# Reading a minibinder interface on the Arp2/3 complex 41 kDa subunit

The target is the Arp2/3 complex 41 kDa subunit from Rhabditida, possibly just one domain: MVQASVSPPVPHWELGIGSIACHAWNKDRTQIAVSPSNNEIHIFEKSGDCWRSIHILTEHDLLITGIDWAPDTNRIVSCSHDKNAFVWTFDPKQGQWKPELVWIRTKSGSNLCKVVTKRK

The starting design is a 65-residue minibinder: SYEEKVKKAQEKASKIVKAEYKKRTGSDDLEVQFDGPPLDPDEAFTFLVTSGIGPYIFEAPAELN

The target site includes strand residues H12, W13, E14, H23, W25, I32 and W51, with loops carrying P9–P11, L15, I17–I20 and K27–R29. All structures and binding effects here are predicted by computer, not measured at the bench.

Each mutant is made from, and compared with, the working design, the best so far. Mutations always name binder residues.

## 1. T46I

Q: What does T46I do in the second strand?

A: The mutant is predicted to bind far more weakly. Threonine rests on target W25, and its backbone hydrogen-bonds to target R29. Isoleucine yields no reliable complex, perhaps because it adds bulk or lacks the hydroxyl.

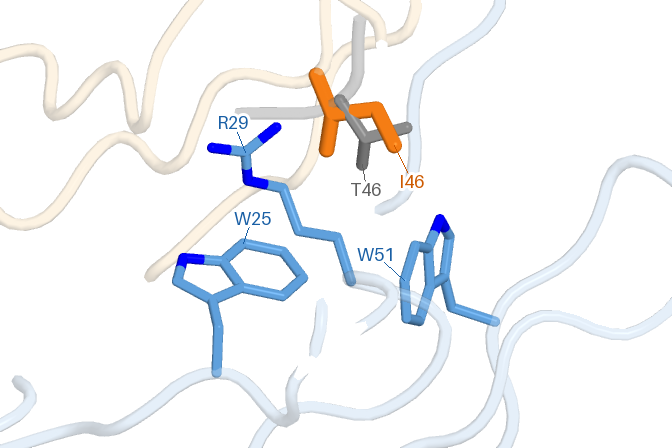
T46I beside target W25, R29 and W51, with the old side chain gray, the new one orange and target residues blue. In every panel, a dashed line is a polar contact in that particular model; only those that persist from model to model count as bonds in the text.

## 2. R24H and I53R

Q: How does helix mutation R24H fare with loop mutation I53R?

A: The pair scores far below the working design. Binder R24 forms a salt bridge with target E14, which binder I53 only grazes. The mutant cannot be placed with confidence, and either change could be responsible.

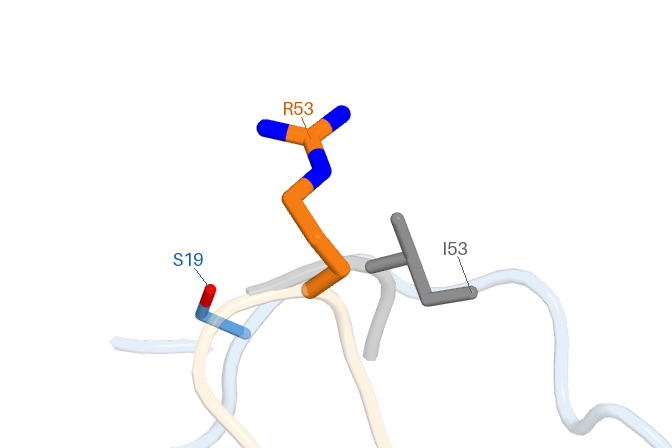
I53R near target S19.

## 3. E59D

Q: Does shortening a third-strand acid with E59D matter?

A: It is expected to reduce affinity greatly. Glutamate pairs its backbone with target P11, lies against target W13 and forms a salt bridge with target K46. Aspartate leaves the binding mode uncertain, possibly because it suits strands poorly.

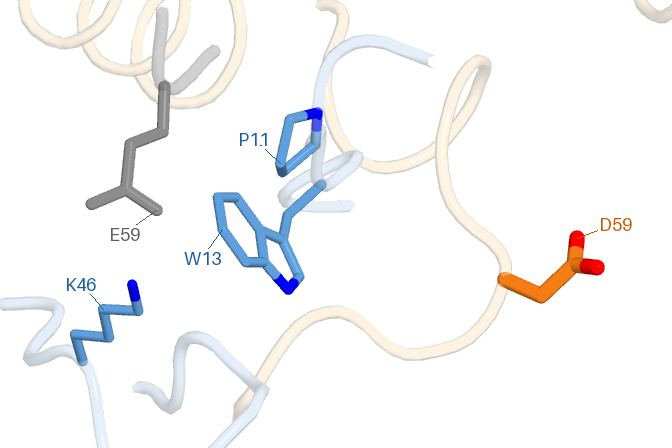
E59D laid onto the earlier pose, with target P11, W13 and K46.

## 4. I16T and L48Q

Q: What follows from I16T in the helix and L48Q in the second strand?

A: The mutant is far inferior by the score. Isoleucine touches target H12, while leucine nestles against target H23, W25 and I32. No dependable pose remains, plausibly because one or both surfaces need a nonpolar partner.

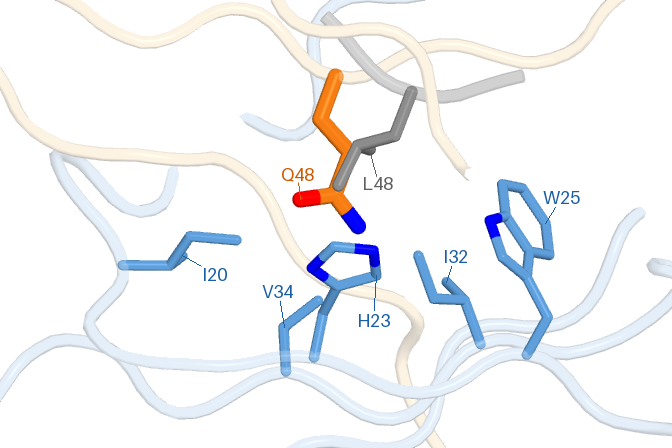
L48Q laid onto the earlier pose, with target H23, W25 and I32.

## 5. L48H and I57H

Q: Can neighboring strands take histidines, through L48H and I57H?

A: Much weaker binding is predicted, with no convincing complex. Binder I57 pairs its backbone with target W13 and packs against target W13, L15, W25 and W51, sharing W25 with binder L48. Polar rings probably suit this greasy patch poorly.

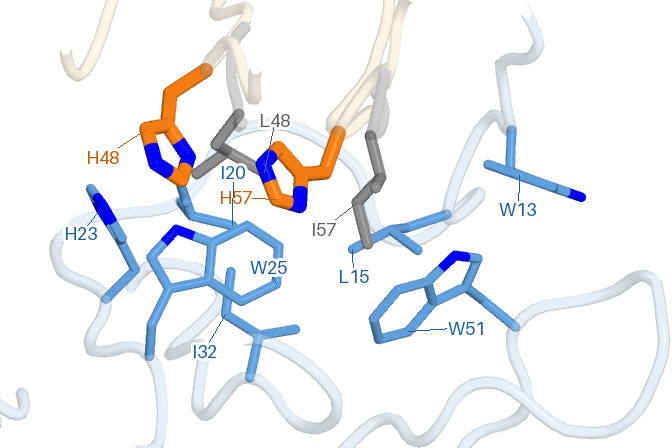
I57H and L48H laid onto the earlier pose, among target W13, L15, H23, W25, I32 and W51.

## 6. R24L and G54A

Q: What about R24L in the helix with G54A in a loop?

A: This mutant scores far below the working design. Leucine cannot bridge to target E14, and alanine replaces a glycine that skims target G18 and S19. The pose becomes unreliable; the loop may need glycine's flexibility, though neither mutation is isolated.

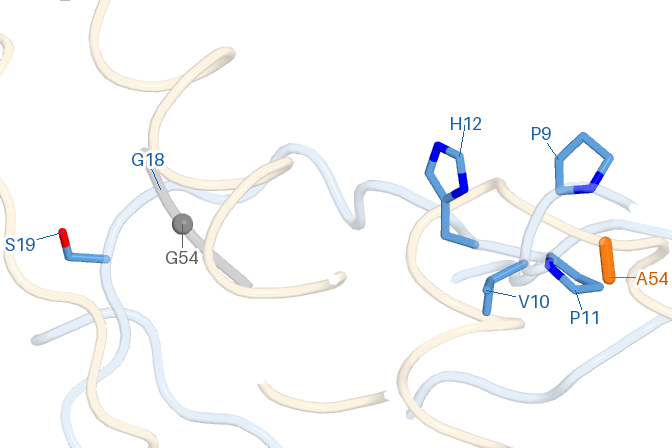
G54A laid onto the earlier pose, with target residues including G18 and S19.

## 7. S14E and E59A

Q: How do helix mutation S14E and strand mutation E59A perform?

A: Together they are expected to enhance affinity, and both enter the working design. Binder position 14 makes no lasting contact before or after. Alanine keeps the backbone bond to target P11 and packing on target W13, while binder P38 gains contact with target R29. The salt bridge to target K46 disappears, so it seems dispensable here.

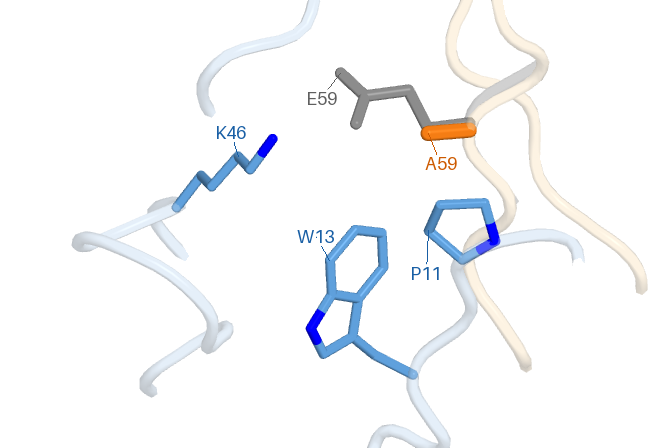
E59A with target P11, W13 and K46.

## 8. I57V and F58Y

Q: What do the conservative third-strand mutations I57V and F58Y do?

A: Predicted binding is far weaker, and the placement is uncertain. Valine may underfill the target's W13, L15, W25 and W51 patch. Alternatively, tyrosine's hydroxyl may fit badly where phenylalanine meets target H12.

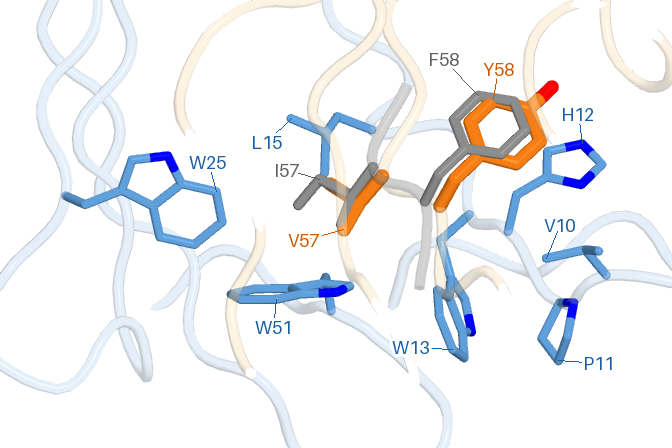
I57V and F58Y with target V10, H12, W13, L15, W25 and W51.

## 9. L30F and G52K

Q: What happens with loop mutations L30F and G52K?

A: The mutant is superior by the score and becomes the working design. Neither residue at binder position 30 holds a steady contact, and lysine merely brushes target S19, losing glycine's backbone bond.

Elsewhere, binder R24 leaves target E14 to hydrogen-bond with and pack on target H12, and binder Q33 meets target H23. Binder K12 and I16 release target V10 and H12, respectively. These shifts do not clearly explain the gain.

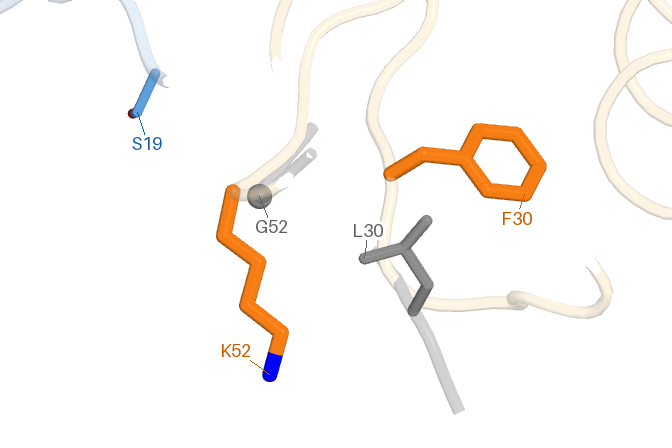
G52K and L30F, with target S19.

## 10. I53L and I57M

Q: Are I53L in the loop and I57M in the third strand tolerated?

A: They are expected to reduce affinity sharply. Binder I53 hardly reaches target E14 and G18, whereas binder I57 sits among the tryptophans. No trustworthy pose emerges; flexible methionine may fit worse than branched isoleucine, although I53L could also contribute.

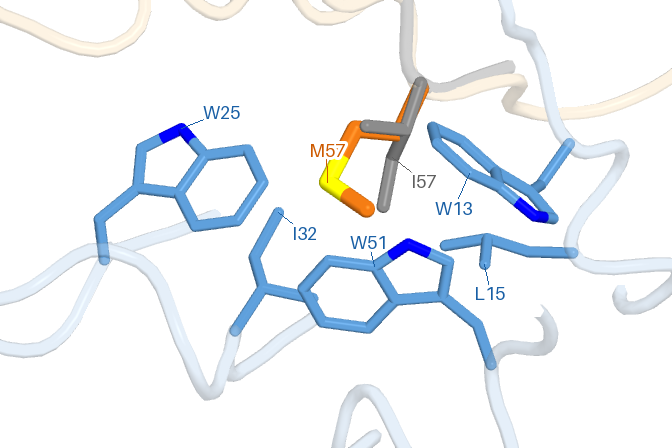
I57M laid onto the earlier pose, with target W13, L15, W25, I32 and W51.

## 11. R24I

Q: What does R24I alone do in the helix?

A: The mutant is predicted to bind more tightly, so R24I is carried forward. Isoleucine gives up arginine's hydrogen bond to target H12 but keeps the packing. A compact nonpolar group apparently suffices in this background; the earlier histidine and leucine each came with another mutation.

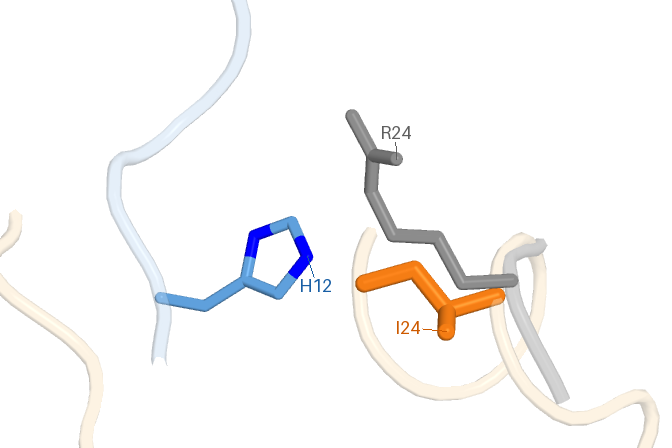
R24I beside target H12.

## 12. P37R

Q: How does P37R affect a loop?

A: It scores below the working design. Proline only grazes target R29. Arginine hydrogen-bonds to the backbone of target K27 but brings its positive charge near R29, and repulsion may outweigh the new bond.

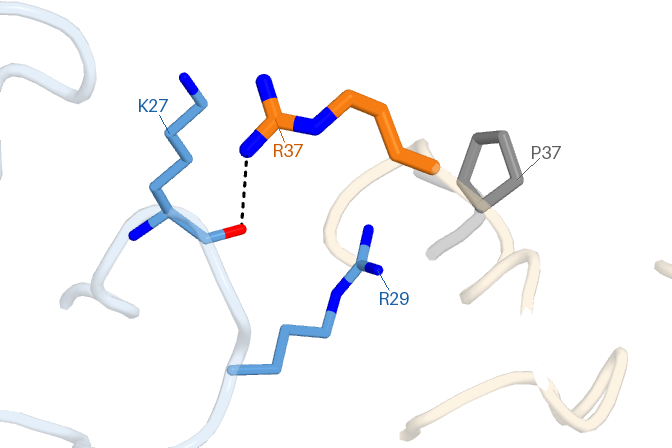
P37R with target K27 and R29.

## 13. F47A and T50K

Q: What comes of F47A and T50K in the second strand?

A: The mutant is far inferior by the score and has no credible pose. Phenylalanine makes no steady target contact but may support the binder's fold. Threonine lies against target I20, where a long, charged lysine may be unwelcome.

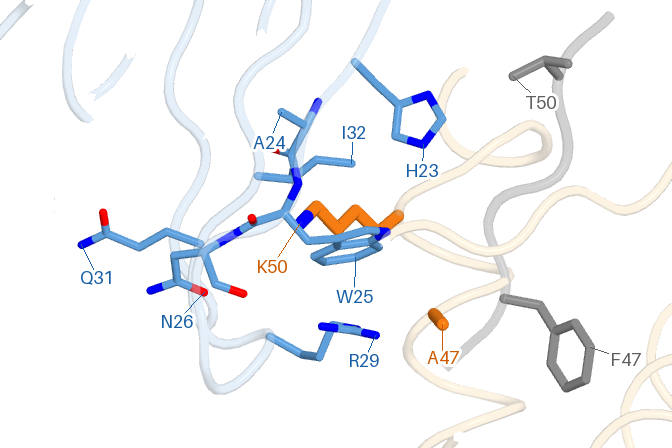
T50K and F47A laid onto the earlier pose, with target H23, W25 and I32.

## 14. Q33L

Q: Does Q33L in the first strand make a difference?

A: Predicted affinity is about the same, and the working design keeps glutamine. Both side chains rest on target H23, suggesting little preference for polarity here.

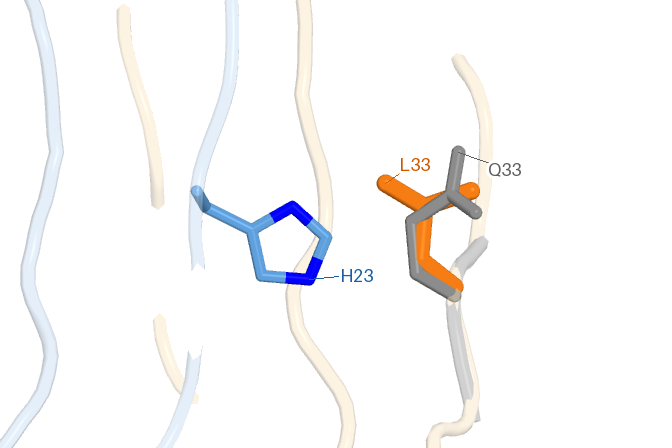
Q33L beside target H23.

## 15. D35F and G54Q

Q: How do loop mutations D35F and G54Q fare?

A: The mutant is predicted to bind more weakly. Phenylalanine packs on target H23 and W25 and keeps the backbone bond to target R29, but loses aspartate's hydrogen bonds to both rings. Glutamine gains hydrogen bonds to target E14 and the G16 backbone. The new contacts may not repay the loss of aspartate's bonds or glycine's flexibility.

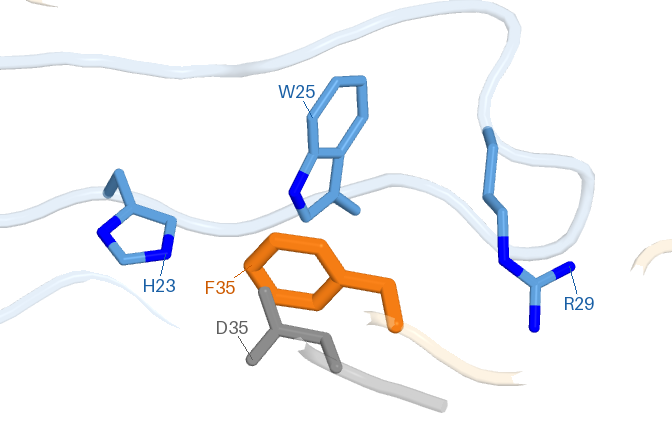
D35F with target H23, W25 and R29.

## 16. S51T

Q: What does an extra methyl group do in loop mutation S51T?

A: It scores far below the working design. Both residues scarcely reach target S19. Binder Y56 loses its hydrogen bond to target E14, while binder Q33 gains one to target H23. These small changes hardly explain so large a drop.

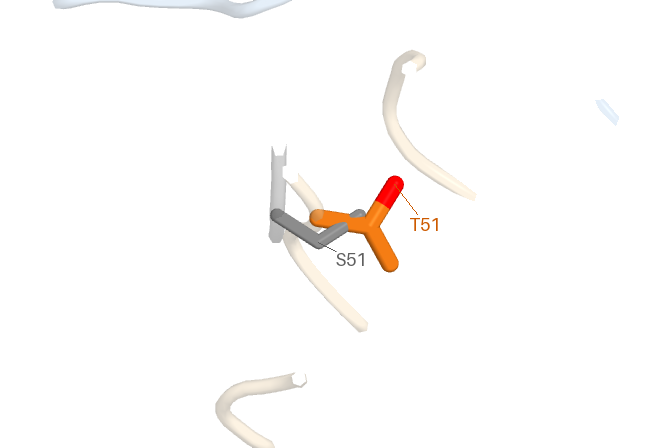
S51T, with no target residue close enough to be drawn.

## What this target wants

The best design is mutant 11, carrying S14E, R24I, L30F, G52K and E59A. It has a confidently modelled interface and is predicted to bind far more tightly than the start.

Its sequence is: SYEEKVKKAQEKAEKIVKAEYKKITGSDDFEVQFDGPPLDPDEAFTFLVTSKIGPYIFAAPAELN

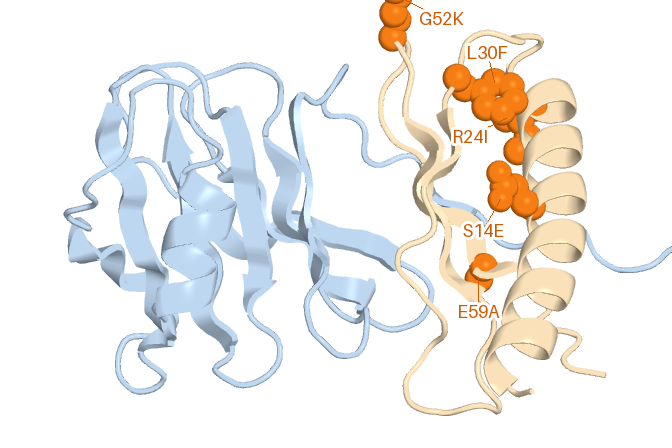
The final complex, with the target pale blue, the binder pale orange and changed side chains as orange spheres.

The predictions favor backbone pairing of binder P55, I57 and A59 with target L15, W13 and P11, respectively. They favor nonpolar I57 in the target's tryptophan patch and L48 against target H23 and I32, although both were only mutated in pairs. Binder Y56 and F58 supply rings around target H12, where nonpolar I24 also fits.

Modest polar side chains suit the rest: binder T46 on target W25, binder T50 on target I20, and binder D35 bonding to target H23 and W25. The predictions argue against isoleucine at binder position 46, aspartate at 59, threonine at 51 and positive charge beside target R29. Less certainly, they discourage replacing binder G54 or putting polar groups in the hydrophobic patch.